# Editing a minibinder against a desulfoferrodoxin family protein

The target, a desulfoferrodoxin family protein from Eubacteriales: MNLYFCSHCGNVVTKLTDSGVPLICCGQPMTLLEPGSTDGAVEKHIPVVQQGNRWIILNIGSSPHPMTEAHSILWVLLETEHGFYLRHLSPGSDPQADFLLPCGESPIAAYACCNLHGLWKTTAISRSDTLC

The starting minibinder, 94 residues long: FEIKGLAIIINEKKDELIIKAGDKEVRYSGWKVVNFEYFPSPDPNKITFYVALESKDGEIKAIRIERRLNKDGKLEVVIYDVDTGDAIKLPVDN

In silico complex, binder last:
């Protein structure tokens, strides 16, 4: 999944259909975001994905990321075989998102966007060993 | 299922879920538990359970049950509606 950024206004967009024509925002071509390209701490930013039978739990960082007004995860995105799910996060909440998925839908990737350190991605999915 | 301060009771014959915290309880009558999962938390003072409930009419309700310490260091149970973010807080210690 490709995410594009405008450094002038801060818009983040994805092309649902990619014609190959560049996206223009604020009079300039938008930049393709490269996950993990900033100087942010890896242990704070790489999403940790736990998959159960029906639930997918995202925790942002193996060491929890700050969630303050000045430094927070703005949103997370779960990419599956059938599409994607966006979840906005708010300062003061845990850096976590939880998804109840239809049977047979599998996660492919998870993304997190930090307001200071940009986009982060993982394709590593950890299956829960806790069963009911 | 039971740990200190939290009991989760699934009555499949009555389509009922009961969440007990100390002397308080929340009861979901007319709801069948169709999924119940537990995941490790990065916070060692928090235990989180995820439940999917189905009504007779096929409506799905997704809830998250957190057993955690509040800012005063007291044990509490919070039940979140996952879709709306609405919360029911049940203090365990008064």
């Amino acid at each position: 999944m490709n995410l594009y950024f405008c450094s002038h206004c801060g818009n983040v967009v994805t092309k649902l259909t990619d014609s190959g024509v560049p996206l223009i925002c604020c009079g300039q071509p938008m930049t393709l975001l490269e996950p993990g390209s900033t100087d942010g701490a890896v242990e704070k930013h790489i999403p940790v994905v736990q998959q159960g039978n029906r639930w997918i739990i995202l925790n942002i960082g193996s060491s929890p990321h700050p969630m303050t007004e000045a430094h927070s995860i703005l949103w997370v995105l779960l990419e599956t075989e059938h599409g994607f799910y966006l979840r906005h996060l708010s300062p003061g909440s845990d850096p976590q998102a939880d998804f109840l998925l239809p049977c047979g839908e599998s996660p492919i990737a998870a993304y997190a966007c930090c307001n200071l350190h940009g986009l982060w991605k993982t394709t590593a999915i950890s299956r829960s060993d806790t069963l009911c | 299922f039971e740990i200190k301060g939290l009991a989760i009771i699934i009555n499949e014959k009555k389509d009922e879920l009961i969440i007990k915290a100390g002397d308080k309880e929340v009861r979901y009558s007319g709801w069948k538990v169709v999924n119940f999962e537990y995941f490790p938390s990065p916070d060692p003072n928090k235990i989180t359970f995820y439940v999917a409930l189905e009504s007779k009419d096929g409506e799905i309700k997704a809830i998250r049950i957190e057993r955690r310490l509040n800012k005063d260091g007291k044990l509490e149970v919070v039940i979140y509606d996952v879709d709306t973010g609405d919360a029911i807080k049940l203090p365990v210690d008064n």

The site is a patch of target strands and loops. Trp55, Ile57 and Leu100 offer nonpolar surface, bordered by a loop from Gly52 to Arg54 and by the polar Asp94, Gln96 and Asp98. The binder faces it with its fifth, sixth and seventh strands and nearby loops.

All structures here are modeled, and each verdict on binding is predicted from them, not measured. Every round is compared with the baseline, the best design so far.

## The fifth strand and the target's Gly52–Arg54 loop

Round 1, E37Q/Y38L, gives a poorer predicted binder. The binder's Glu37 normally hydrogen-bonds to the backbone of target Asn53, Arg54 and Trp55, while its Tyr38 makes no lasting contact. A neutral amide may hold that backbone less well than a carboxylate, but the variant cannot be placed reliably.

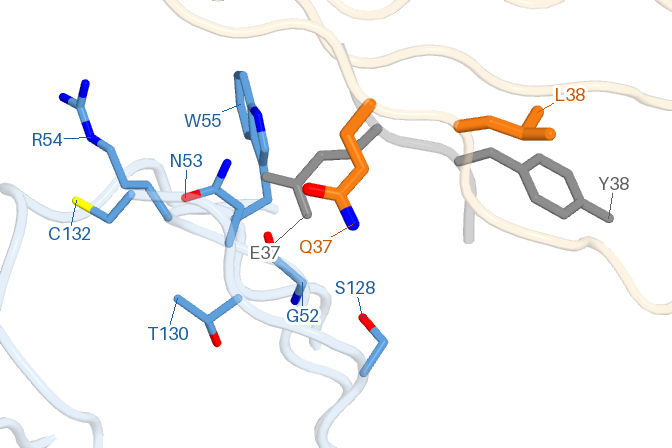
E37Q/Y38L near target Gly52 to Trp55, with old side chains in gray, new ones in orange and target residues in blue. These views use one predicted model apiece and draw its polar contacts as dashes; the text follows the consensus of the predictions, so the two can differ.

With F36L/E37K/Y50E, round 2 is also a poorer predicted binder, and its pose is uncertain. Binder position 37 reverses charge, and Tyr50 loses the ring that lay against target Trp55, Ile57 and Asp98. Glutamate there could also repel Asp98. Binder Phe36 had no steady partner.

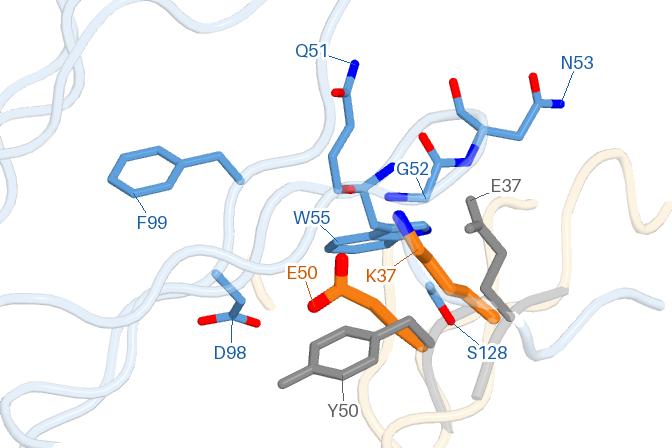
E37K/Y50E laid onto the earlier pose, near target Asn53, Trp55 and Asp98.

Round 3 tries E37D/Y38D and yields a poorer predicted binder, with no dependable placement. Aspartate keeps the charge at binder position 37 but is one carbon shorter, so it may not reach the target loop. The second new acid could contribute too.

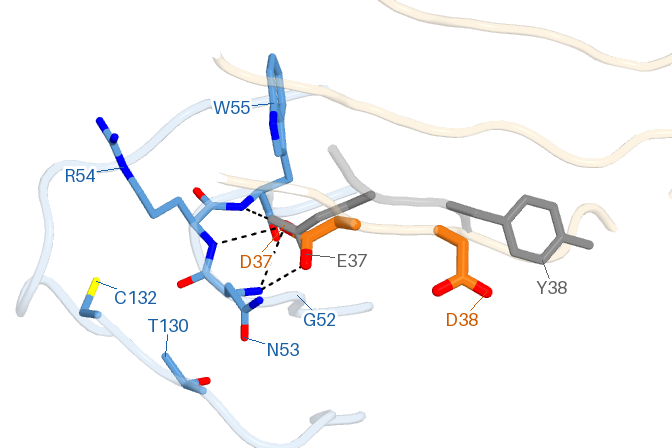
E37D/Y38D beside target Gly52, Asn53, Arg54 and Trp55.

N35D/Y38K makes round 4 a poorer predicted binder. Binder Asn35 had rested against target Arg54 and hydrogen-bonded to Trp55. An acid might seem suited to a neighboring arginine, but it gives up the amide's ability to donate hydrogen bonds. Without a trustworthy pose, the cause stays open.

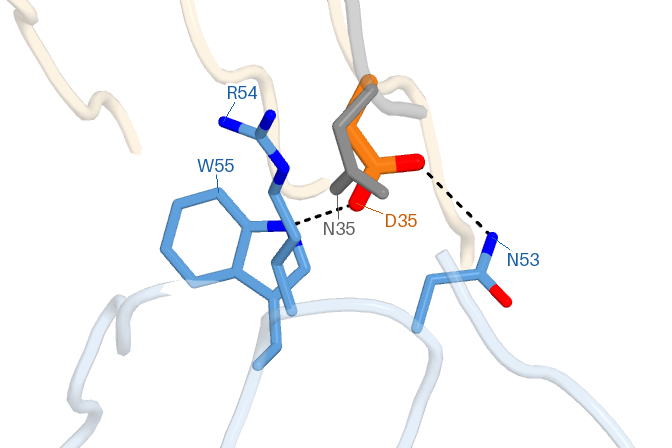
N35D alongside target Asn53, Arg54 and Trp55.

## Around the target's Arg87, Trp55 and Leu100

Round 5 brings Y28F/D83N, a better predicted binder, and both edits enter the baseline. Binder position 28 has no regular target contact before or after, while the new Asn83 just grazes target Arg87. So faint a contact does little to explain the gain.

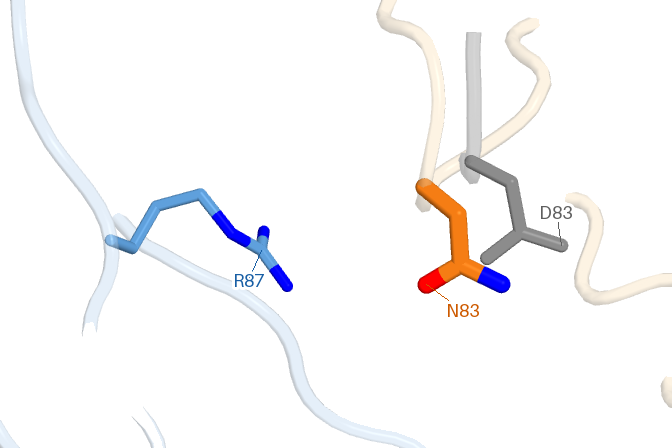
D83N with target Arg87.

In round 6, K46G/A62R produces a far poorer predicted binder that finds no reliable pose. Binder Lys46 had formed a salt bridge with target Asp94, and Ala62 had fitted against target Trp55 and Leu100. Glycine cannot make that bridge, and arginine probably crowds a space suited to a methyl group.

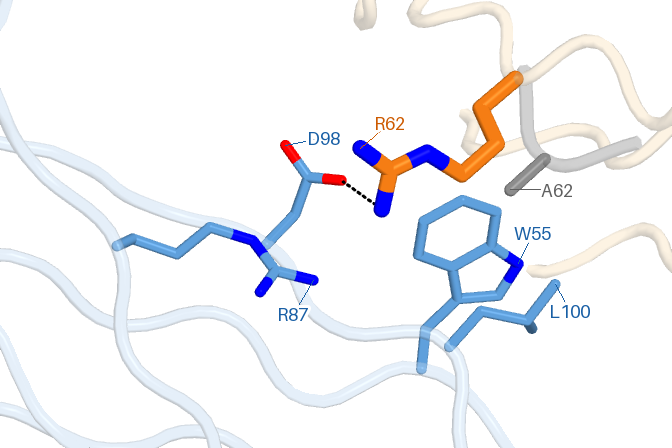
A62R among target Trp55, Arg87, Asp98 and Leu100.

Round 7, F39A/A52G/R64L, is a much poorer predicted binder. It removes the binder's Phe39 ring from target Gln50, Gly52, Trp55 and Ile57, a methyl group from target Leu100, and a salt bridge from target Asp98. Any of these losses could matter, and the new arrangement is unresolved.

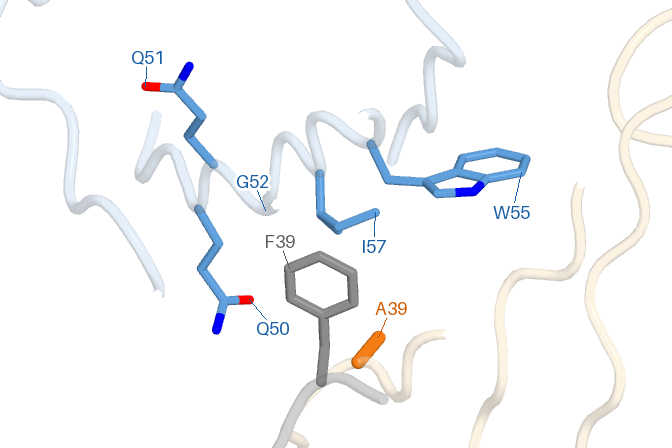
F39A overlaid on the earlier pose, with target Gln50, Gln51, Gly52, Trp55 and Ile57.

F1Q/I19V/I63Y, in round 8, gives a far better predicted binder and becomes the baseline. Binder positions 1 and 19 make no sustained target contact, and Tyr63 only brushes target Trp55, as isoleucine did. Binder Asn35 and Ala62 even ease away from target Arg54 and Leu100, respectively. The contacts do not explain this result; an effect on the binder's own fold is possible.

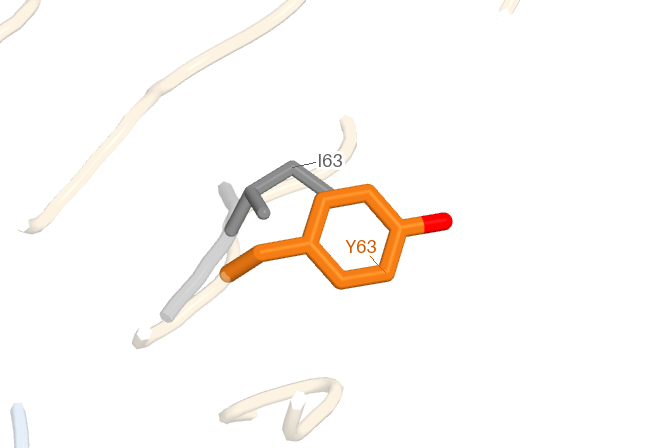
I63Y, with no target residue close enough to draw.

## Across the binder's sheet

Round 9 tests N35F/V51A, a far poorer predicted binder with an uncertain pose. Phenylalanine cannot reproduce the hydrogen bond from binder Asn35 to target Trp55. Binder Val51 had only skimmed that tryptophan, though trimming it might unsettle the sheet.

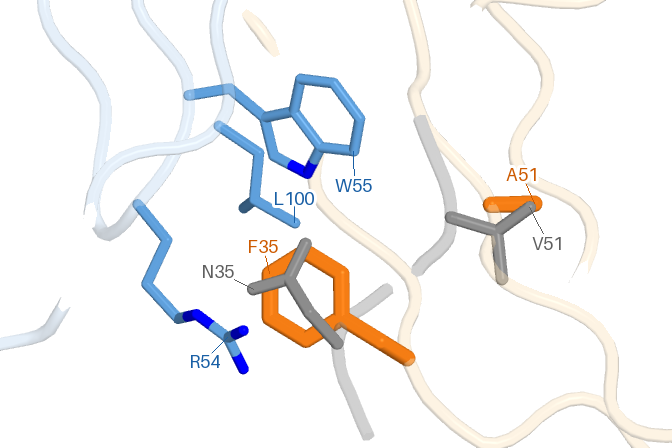
N35F/V51A near target Arg54, Trp55 and Leu100.

After F36M/E66S in round 10, the design is about as good a predicted binder as before, so the baseline stays. Neither position engages the target steadily in either version. The two contacts lost in round 8 return without evident benefit.

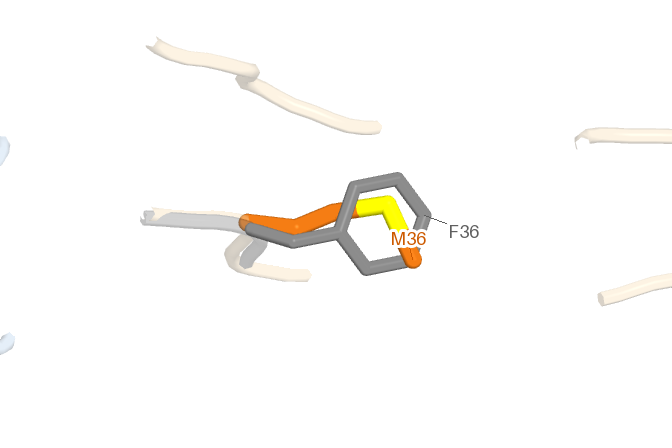
F36M, with no target residue within drawing range.

Round 11 pairs N35V/Y50R, and the result is a much poorer predicted binder. Binder Val35 touches target Arg54 but lacks the hydrogen bond to Trp55. Binder Arg50 still lies against target Trp55, Ile57 and Asp98, trading tyrosine's hydrogen bonds to Gln96 and Asp98 for a salt bridge to Asp98. The new charge pair apparently cannot make up for losing both ring and amide.

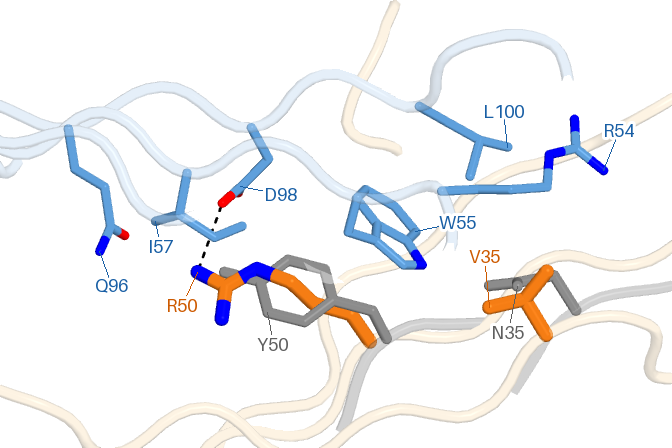
N35V/Y50R with target Arg54, Trp55, Ile57, Gln96 and Asp98.

E37M/A62K leaves round 12 a far poorer predicted binder, with no settled placement. Methionine cannot replace the hydrogen bonds from binder Glu37 to the backbone of target Asn53 and Arg54. Lysine, meanwhile, puts a long, charged chain where alanine met target Trp55. Both are plausible costs.

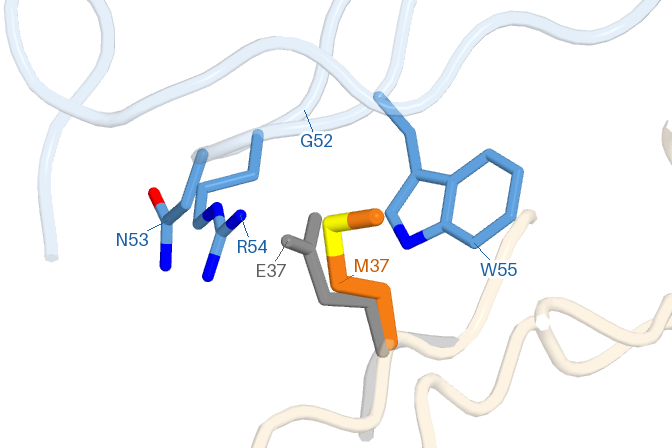
E37M superimposed on the earlier pose, beside target Gly52 to Trp55.

Round 13, I3E/F36M/E66S, is a comparable predicted binder and is not kept. None of these positions holds on to the target, before or after. Elsewhere, binder Arg68 gains a salt bridge to target Asp94 and binder Ala62 meets target Leu100 again, a reminder that extra contacts need not improve a prediction.

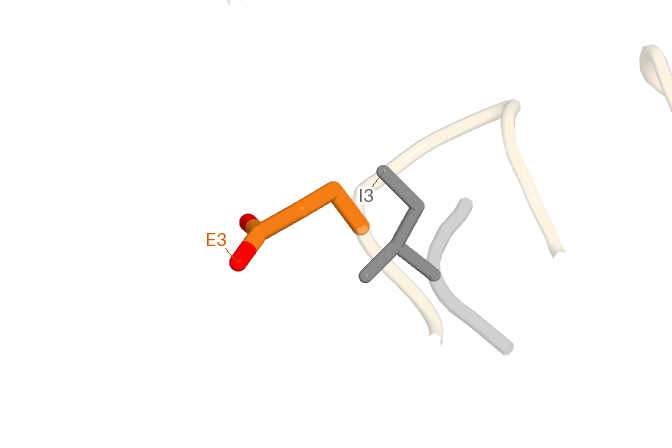
I3E, with no target residue near enough to show.

## The rim at the target's Arg54 and the patch around Trp55

Round 14 introduces V34E/T48S, a better predicted binder that becomes the baseline. Binder Val34 had scarcely reached target Arg54, whereas the longer, negative Glu34 forms a salt bridge with it. Binder position 48 still makes no steady contact. Among other shifts, binder Pro42 meets target Asn59 and binder Lys46 bridges to target Asp94 again. Glu34 is the likeliest cause, although it is never tested alone.

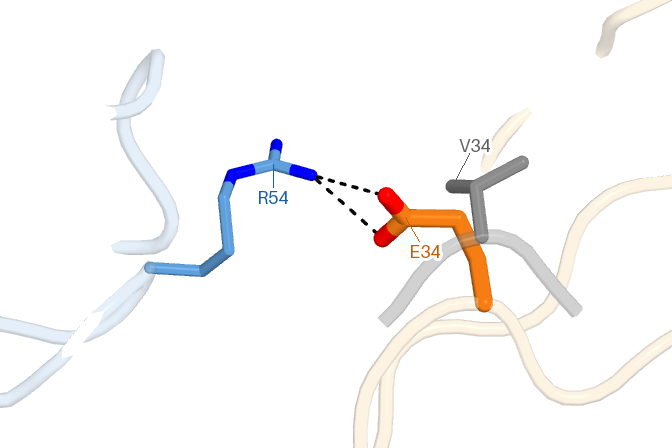
V34E with target Arg54.

In round 15, E34K/Y50R/A62G makes a far poorer predicted binder. Binder Lys34 loses the bridge to target Arg54, whose charge it now shares. Binder Arg50 again pairs with target Asp98 but drops the hydrogen bond to Gln96, and binder Gly62 hardly reaches target Trp55 and Leu100. Lost attraction and looser packing probably add up.

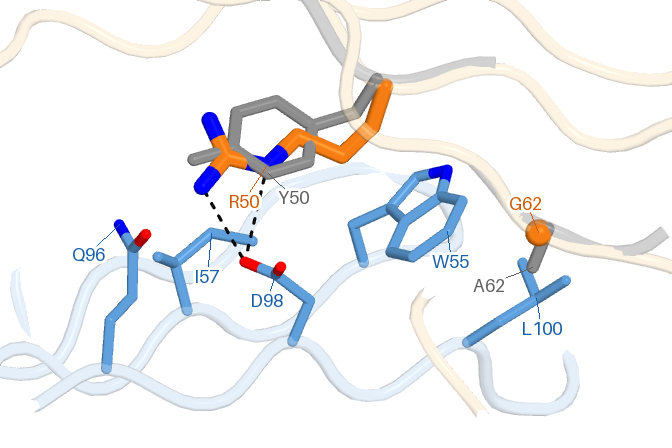
Y50R/A62G facing target Trp55, Ile57, Gln96, Asp98 and Leu100.

P40Y/Y80L/V82W, in round 16, is a much poorer predicted binder. Binder position 40 keeps its backbone hydrogen bond to target Gln50 but stops nestling against it, and position 80 loses a faint touch with target Asp94. Binder Trp82 extends to target Phe99 and Leu100 and bonds to Asp98's backbone, while valine's backbone bond to target Arg87 disappears. Binder Ala62 also loses target Leu100. The added bulk may disturb the fit, or losing proline may loosen its loop.

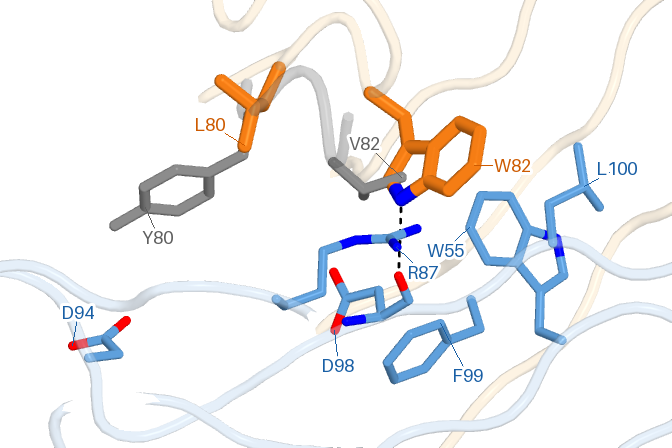
Y80L/V82W near target Trp55, Arg87, Asp94, Asp98, Phe99 and Leu100.

Round 17 combines E37S/I47A/A62E into a far poorer predicted binder that cannot be positioned with confidence. Serine is probably too short to reach the target backbone at Asn53 and Arg54, and glutamate brings charge to alanine's nonpolar spot by target Trp55 and Leu100. Binder Ile47 had no consistent target contact.

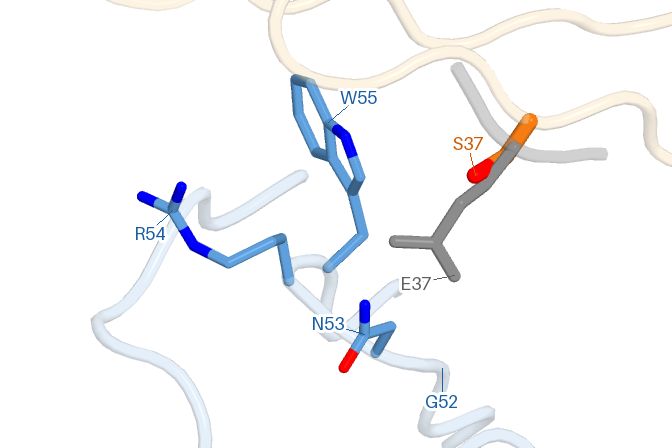
E37S placed on the earlier pose, next to target Gly52 to Trp55.

With F39L/Y50F/N83D, round 18 gives a much poorer predicted binder, conservative as the edits look. Of the old rings' partners, binder Leu39 retains only target Ile57, and binder Phe50 only target Trp55, with no hydroxyl to bond to Gln96. Binder Asn35 and Glu37 lose hydrogen bonds too, suggesting a wider shift. Binder position 83 grazes target Arg87 either way.

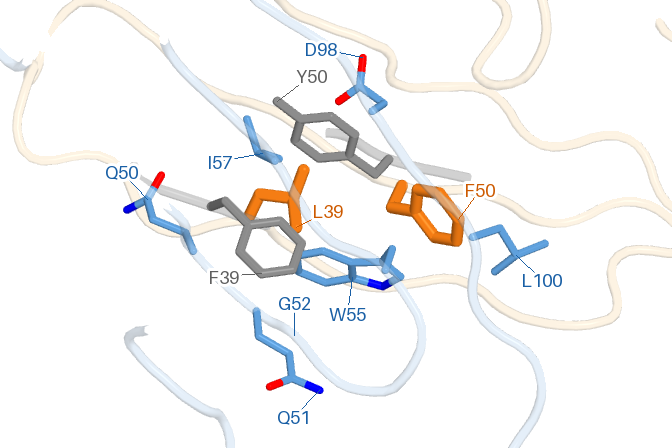
F39L/Y50F with target Gln50, Gly52, Trp55, Ile57 and Asp98.

## What this target wants from a binder

The best design comes from round 14. It carries Y28F/D83N, F1Q/I19V/I63Y and V34E/T48S, and is a far better predicted binder than the start, with a confidently modeled interface.

Its sequence: QEIKGLAIIINEKKDELIVKAGDKEVRFSGWKVENFEYFPSPDPNKISFYVALESKDGEIKAYRIERRLNKDGKLEVVIYDVNTGDAIKLPVDN

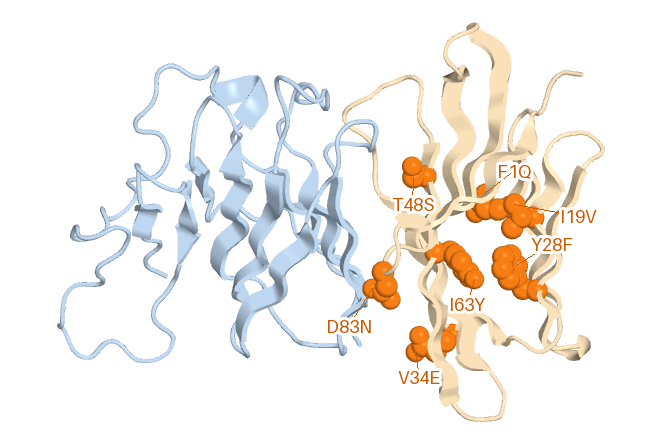
The final complex, with the target in pale blue, the binder in pale orange and side chains that differ from the start as orange spheres.

The predictions favor aromatic cover over the target's Trp55 and Ile57, supplied by binder Phe39 and Tyr50, with the tyrosine also bonding to target Gln96. They favor small nonpolar side chains nearby: binder Ala52 and Ala62 against target Leu100, and binder Val82 against target Trp55.

Along the target's loop, the preferred binder residues are polar: Glu37 for the backbone, Asn35 for the adjoining Trp55, and Glu34 for Arg54. Positive binder residues Lys46 and Arg64 complement the target's Asp94 and Asp98, and binder Pro40 sits against target Gln50. The round 5 and round 8 edits are worth keeping, though contacts do not account for their benefit.

Because edits always come in groups, these preferences are inferences. On that footing, the predictions argue against replacing the binder's Glu37 or Asn35, shrinking Phe39, putting a long charged chain or glycine at position 62, or giving up Tyr50, even in exchange for a salt bridge.